# Editing a nanobody against a Bacillales acyl carrier protein

The target is an acyl carrier protein from Bacillales.

Target sequence: MERLKKIIQDLCFQTQEINENTSLLTDLGFDSLQILRLLVEIENEYKFKISYDSIDYEIFNKYGELEAYVTSKIQS

Starting nanobody, numbered sequentially like the target: QVQLVESGGGSVQAGGSLRLSCAASGKTSGLDAMGWFRQAPGKEREGVAALSTDGGNTYYADSVKGRFTVSLDNAKNTVYLQMNSLKPEDTALYYCAAGLALVSGGEVYWPWFQWGQGTQVTVSA

Computed backbone of the complex, before any changes:
């Protein structure tokens, strides 16, 4: 998942270490537009569609959950 | 850390009006949507109204459309809920929330991440 962390770092222009407890919202300061861009970048990188009405939005508060979400979608 | 403090609650007779305020203070985050929820005793919390901070997106529950108006004063970091033509069924604890407004496919999705303590609204018949 190094590509996922790189995508996140590029979108917020920060190179700080991302660990399983990193919050995109409070630690990295993502707003709605940056979250939307992240989701599009994930769809393009990993070749799956994200359902906005079924996603658990807590994944933006905890990077480990975002990584698990992406992993589950590419393994199915 | 963003802190949300509601005010403006109180008791009014049916047909009356109240204006709720929610002041946001503390550490700035990326959260760029504000919303109002309510919970009556013994009922589930329900969404009432929401607004993106750029003013481009709004939401109202069907039960309040035409009676309630959400607005924002960016200079004061304060969101308001103007409640007109109040009914006894509007009686509830009203919560302010902060989150995101995710626009995709013509829909707006409102994930909420921070919550206020609530302010009581009581509407007498």

All structures and binding outcomes here are predictions, with no experimental measurement behind them.

## L102I

Problem: In the binder's CDR3, Leu102 rests against the target's Ser32, Ile35, Leu36 and Tyr57. What happens if it becomes its isomer, isoleucine?

Solution: The edit is predicted to be neutral, so the starting design remains the incumbent. Ile102 keeps three partners and trades Tyr57 for Tyr52. This largely hydrophobic patch seems to accept either shape.

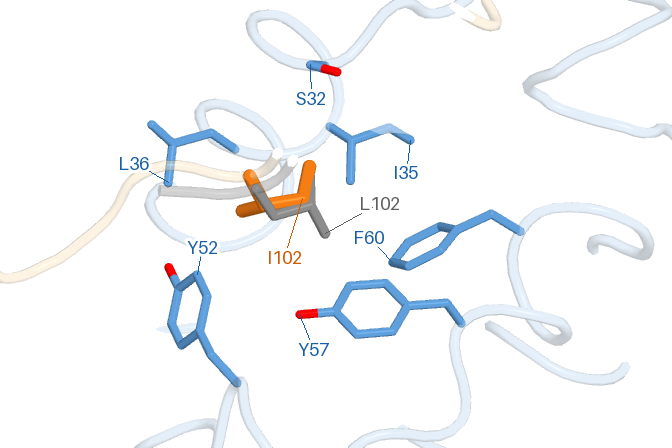
L102I beside target Ile35, Leu36, Tyr52 and Tyr57, with the old side chain gray, the new one orange and the target's residues blue. Here and below, any dashes link polar atoms that lie close in one sampled model; the text follows the consensus of the predictions, so the two can differ.

## A101V + W112Y

Problem: Binder Ala101 hydrogen-bonds through its backbone to target Ser32, while Trp112 has no lasting target contact. How do valine and tyrosine fare at these CDR3 positions?

Solution: The variant scores far below the incumbent and has no reliable binding pose. Valine may crowd the backbone bond, or Trp112 may support the loop's shape; the pair cannot tell us which.

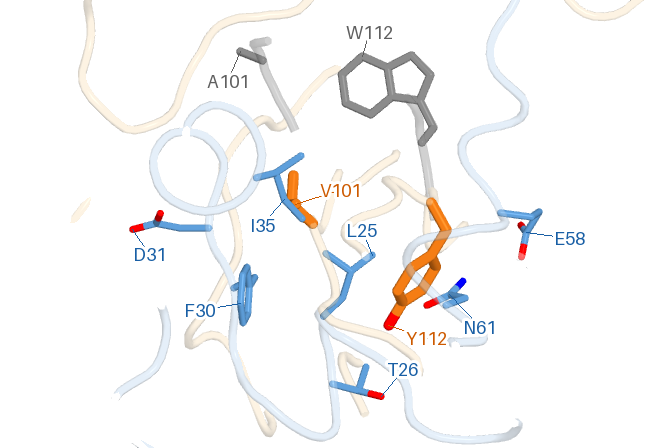
A101V + W112Y laid onto the incumbent's pose, near target Leu25, Phe30, Asp31 and Ile35.

## L102I + S104R

Problem: Binder Leu102 lies on the target's hydrophobic patch, and nearby Ser104 touches only target Tyr52. What does isoleucine at 102 do alongside arginine at 104?

Solution: The pair is predicted to be beneficial and becomes the incumbent. Ile102 contacts Ile35, Leu36, Tyr52 and Tyr57. Arg104 lies against Leu36 and Tyr52 and forms a salt bridge with target Glu43. Since L102I alone is neutral, arginine probably drives the gain, its long chain covering nonpolar surface while carrying positive charge toward an acidic residue.

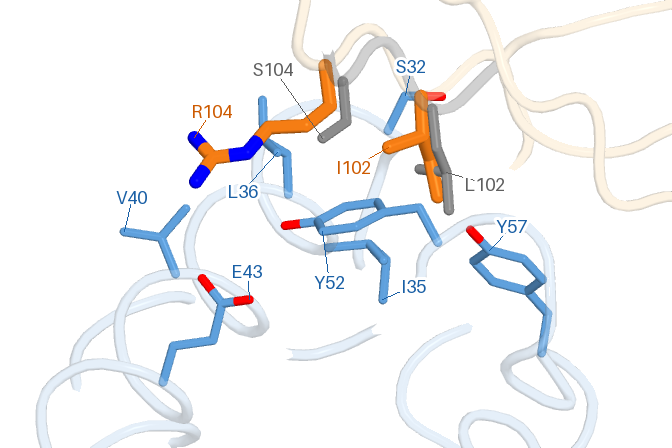
L102I + S104R among target Ile35, Leu36, Glu43, Tyr52 and Tyr57.

## L31I + L100F

Problem: Leu31, in the binder's CDR1, grazes target Leu25 and Phe30. Binder Leu100 sits against target Asp31, Ser32 and Ile35. What follows from isoleucine at 31 and phenylalanine at 100?

Solution: A large loss is predicted, and the calculation finds no convincing pose. Both positions stay hydrophobic, so shape is the likely issue, whether the aromatic ring or isoleucine's branch near the backbone.

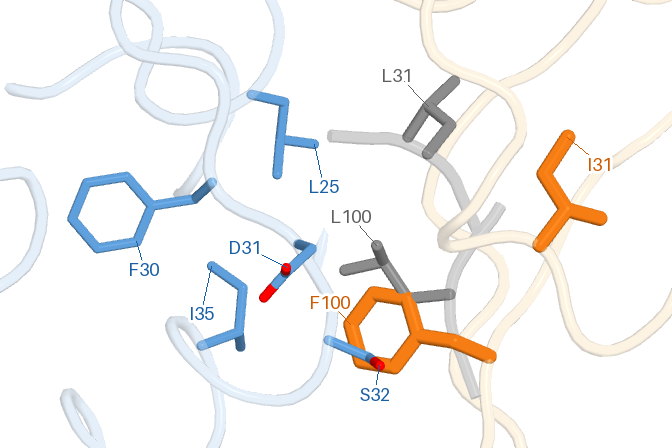
L31I + L100F near target Leu25, Phe30, Asp31, Ser32 and Ile35.

## G30R + P111M

Problem: Binder Gly30 brushes target Leu25 and the stretch from Gly29 to Ser32, while binder Pro111 leans on target Tyr57. How does the interface respond to arginine and methionine?

Solution: The calculation strongly disfavors this variant. Arg30 hydrogen-bonds to the backbone of target Gly29, Met111 reaches Ile35, Tyr57 and Phe60, and Ile102 and Arg104 each add an interaction. However, binder Asp32 loses its packing against target Ser32 and its bond to that residue's backbone. Replacing flexible glycine or rigid proline may reshape a loop at a cost the new contacts cannot repay.

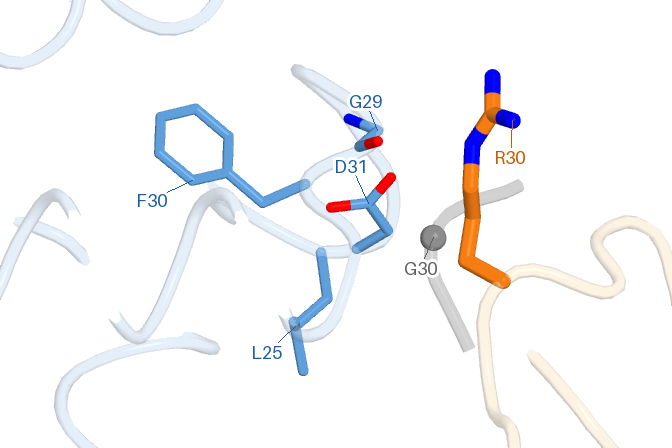
G30R beside target Leu25, Gly29, Phe30 and Asp31.

## A101T + Y109V

Problem: Binder Ala101 makes the backbone bond to target Ser32, and CDR3's Tyr109 covers target Tyr52 and Asp53. What is the effect of threonine at 101 and valine at 109?

Solution: These edits are expected to reduce affinity sharply. Thr101 keeps the bond, but Val109 touches only Asp53. Binder Asp32 again loosens its hold on Ser32, and binder Glu107 comes near the similarly charged Asp53. Lost aromatic packing, crowding at 101 or both could be responsible.

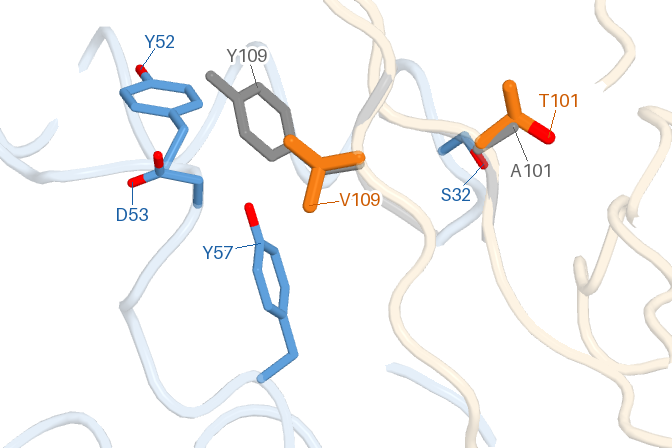
A101T + Y109V with target Ser32, Tyr52, Asp53 and Tyr57.

## D32R + R104M

Problem: Binder Asp32 hydrogen-bonds to the side chain and backbone of target Ser32, but lies near negatively charged target Asp31. Binder Arg104 pairs with target Glu43. How do arginine at 32 and methionine at 104 compare?

Solution: The variant scores far below the incumbent, with no dependable pose. Arginine would relieve the repulsion but probably cannot reproduce aspartate's short-reach hydrogen bonds, and methionine gives up the charge at 104. Either change could account for the loss.

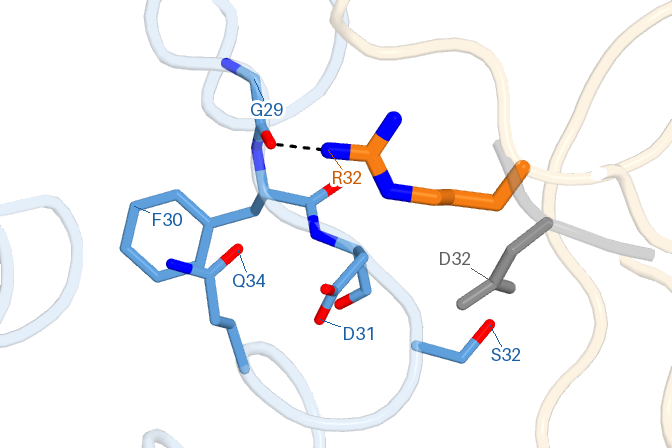
D32R near target Asp31, Ser32 and Gln34.

## L31A + F113L

Problem: Binder Leu31 meets the target only lightly, whereas CDR3's Phe113 nestles against target Leu25, Tyr57 and Glu58. What if they shrink to alanine and leucine?

Solution: The result is a large predicted loss. Ala31 makes no steady contact, Leu113 no longer reaches Leu25, and binder Leu100 slips off target Asp31. Together, the smaller side chains probably leave the area around Leu25 underfilled.

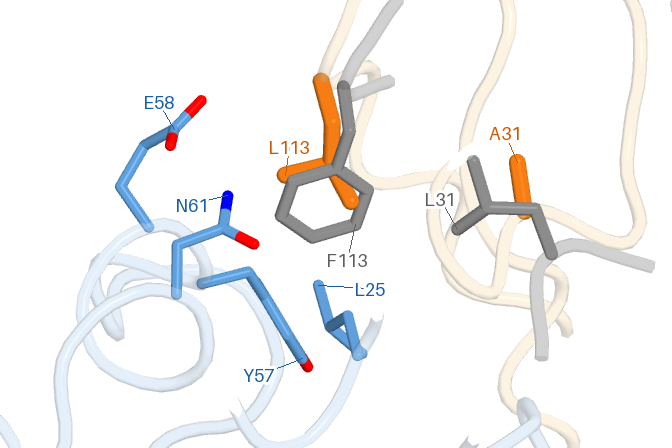
L31A + F113L near target Leu25, Tyr57, Glu58 and Asn61.

## L100I + F113Y

Problem: Binder Leu100 contacts target Asp31, Ser32 and Ile35, and binder Phe113 contacts Leu25, Tyr57 and Glu58. How do their close relatives, isoleucine and tyrosine, perform?

Solution: The pair is predicted to be strongly deleterious, and no trustworthy pose emerges. A shifted branch or an added hydroxyl may spoil a close fit, though this variant cannot separate the two.

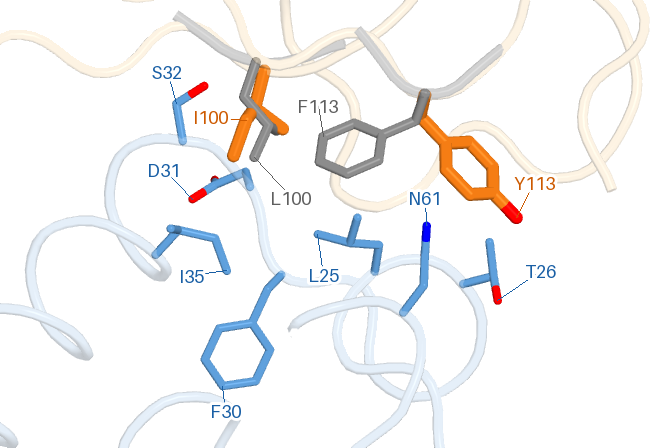
L100I + F113Y laid onto the incumbent's pose, near target Leu25, Asp31, Ser32 and Ile35.

## P111Y

Problem: Binder Pro111 sits against target Tyr57. What does placing a tyrosine there do?

Solution: The edit is heavily disfavored by the calculation, which cannot place the binder with confidence. Proline may hold CDR3 in shape or simply suit a small space. Both ideas also fit the earlier variant containing P111M.

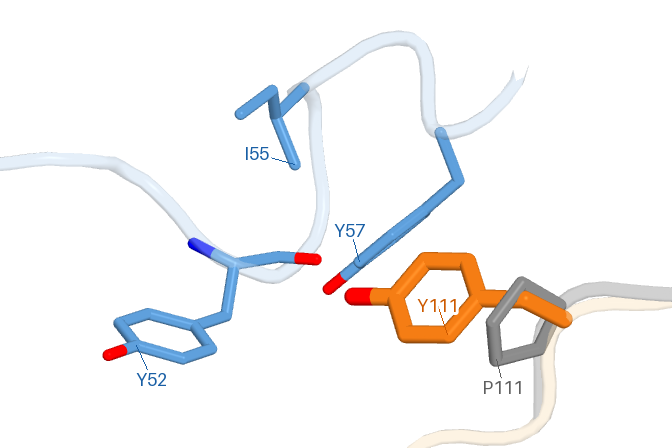
P111Y laid onto the incumbent's pose, beside target Tyr52, Ile55 and Tyr57.

## F113Y

Problem: The ring of binder Phe113 meets target Leu25, Tyr57 and Glu58. What is the effect of tyrosine here on its own?

Solution: It scores far below the incumbent and lacks a reliable pose. The hydroxyl may find neither room nor a hydrogen-bond partner. This edit suffices to explain the loss with L100I + F113Y, leaving the effect of L100I unknown.

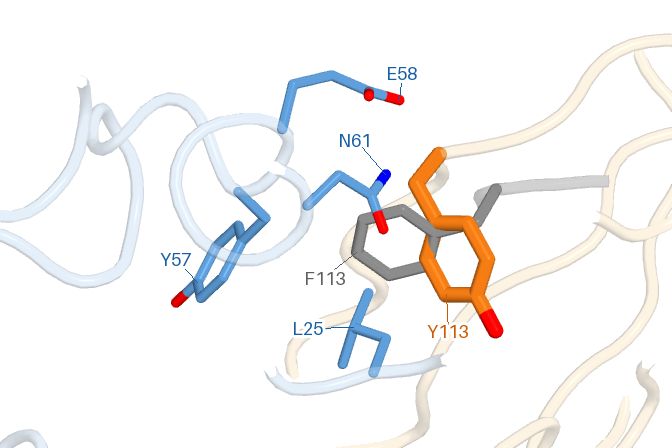
F113Y among target Leu25, Tyr57, Glu58 and Asn61.

## R104K

Problem: Binder Arg104 lies along target Leu36 and Tyr52 and forms a salt bridge with Glu43. How does lysine compare?

Solution: The change is predicted to be neutral, and the incumbent keeps arginine. Lys104 retains both packing contacts without the salt bridge. That bridge therefore seems dispensable; a long chain, perhaps helped by its positive charge, may be what matters.

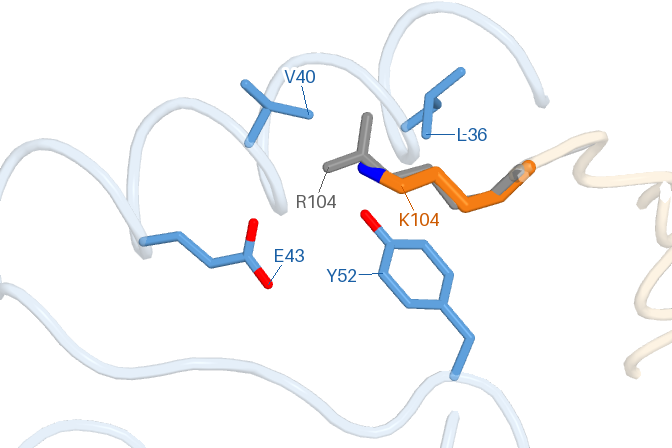
R104K with target Leu36, Val40, Glu43 and Tyr52.

## A101K

Problem: Binder Ala101 engages target Ser32 through its backbone. What happens with a long, charged lysine here?

Solution: A steep drop in affinity is expected, and the pose becomes uncertain. With the backbone so close to the target, there may be little space for lysine or little water around its charge.

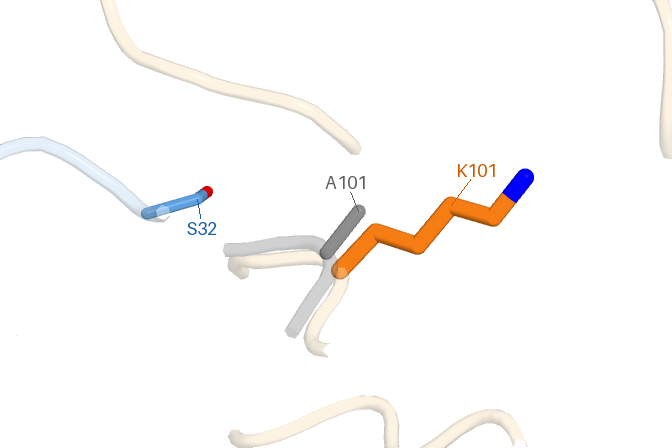
A101K beside target Ser32.

## L31V

Problem: Binder Leu31 only skims target Leu25 and Phe30. What does the shorter valine do in its place?

Solution: Valine is predicted to be highly deleterious, yielding no credible pose. Such slight contacts do not explain this. Leucine may help organize CDR1, which would also fit the losses in variants carrying isoleucine or alanine here.

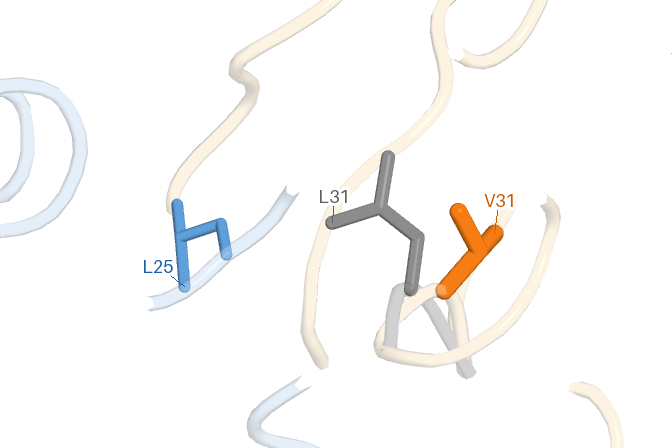
L31V near target Leu25.

## A101L

Problem: Binder Ala101, bonded through its backbone to target Ser32, carries just a methyl group. How does an uncharged leucine fare?

Solution: The calculation strongly disfavors it and settles on no clear pose. Leucine, lysine and the variants containing valine or threonine all score far below alanine, suggesting that size is the shared problem.

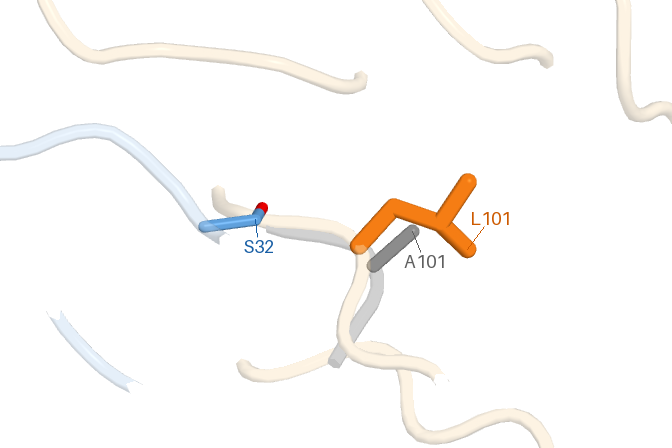
A101L beside target Ser32.

## S29P

Problem: Ser29, in the binder's CDR1, makes glancing contact with target Leu25 and Thr26. What follows from proline here?

Solution: The edit is expected to enhance affinity, and the variant becomes the incumbent. Pro29 has no steady target contact, but neighboring binder Thr28 now rests on target Thr26. Proline restricts the backbone, so it may hold CDR1 in a shape suited to binding.

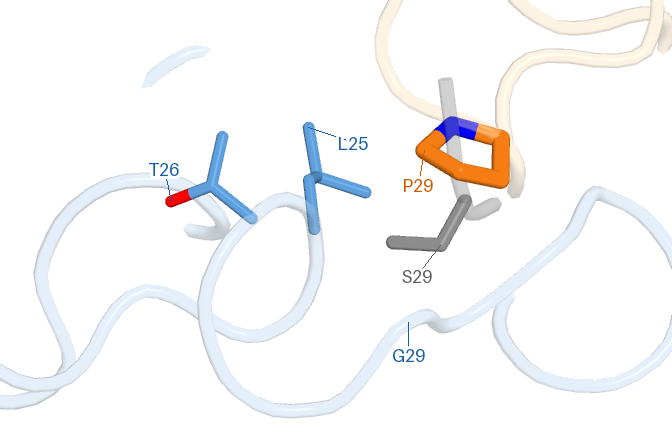
S29P near target Leu25, Thr26 and Gly29.

## What the target wants from a binder

The best design carries S29P + L102I + S104R. It scores far above the starting nanobody, and its interface is predicted with confidence.

Final sequence: QVQLVESGGGSVQAGGSLRLSCAASGKTPGLDAMGWFRQAPGKEREGVAALSTDGGNTYYADSVKGRFTVSLDNAKNTVYLQMNSLKPEDTALYYCAAGLAIVRGGEVYWPWFQWGQGTQVTVSA

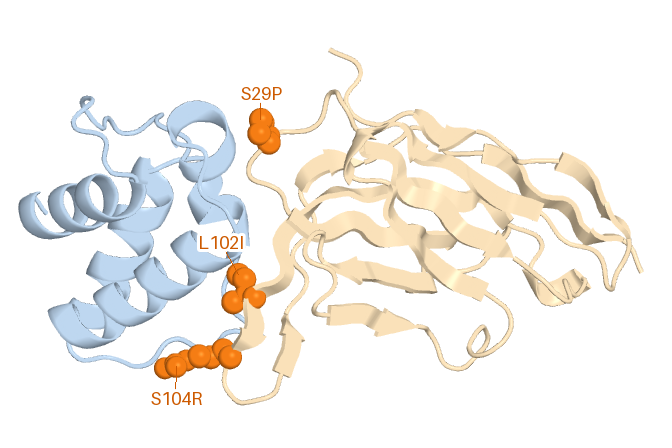
The final complex, with the target pale blue, the binder pale orange and the side chains that differ from the start as orange spheres.

The predictions favor a CDR3 that covers the target's helical surface with closely fitting side chains. Binder position 102 takes leucine or isoleucine against Ile35 and Leu36, and position 104 takes a long, positively charged arginine or lysine along Leu36 and Tyr52. Phe113 suits the site between Leu25, Tyr57 and Glu58, with compact Pro111 also on Tyr57.

At target Ser32, the predictions favor small Ala101 and its backbone hydrogen bond. Binder Asp32 and Leu100 also meet this serine, and Tyr109 covers target Tyr52 and Asp53. All three seem worth keeping, although they are only ever changed alongside other edits.

In the binder's CDR1, Pro29 and Leu31 are favored despite little direct contact, probably because they shape the loop. The calculation argues against anything larger than alanine at 101, valine at 31, and tyrosine at 111 or 113.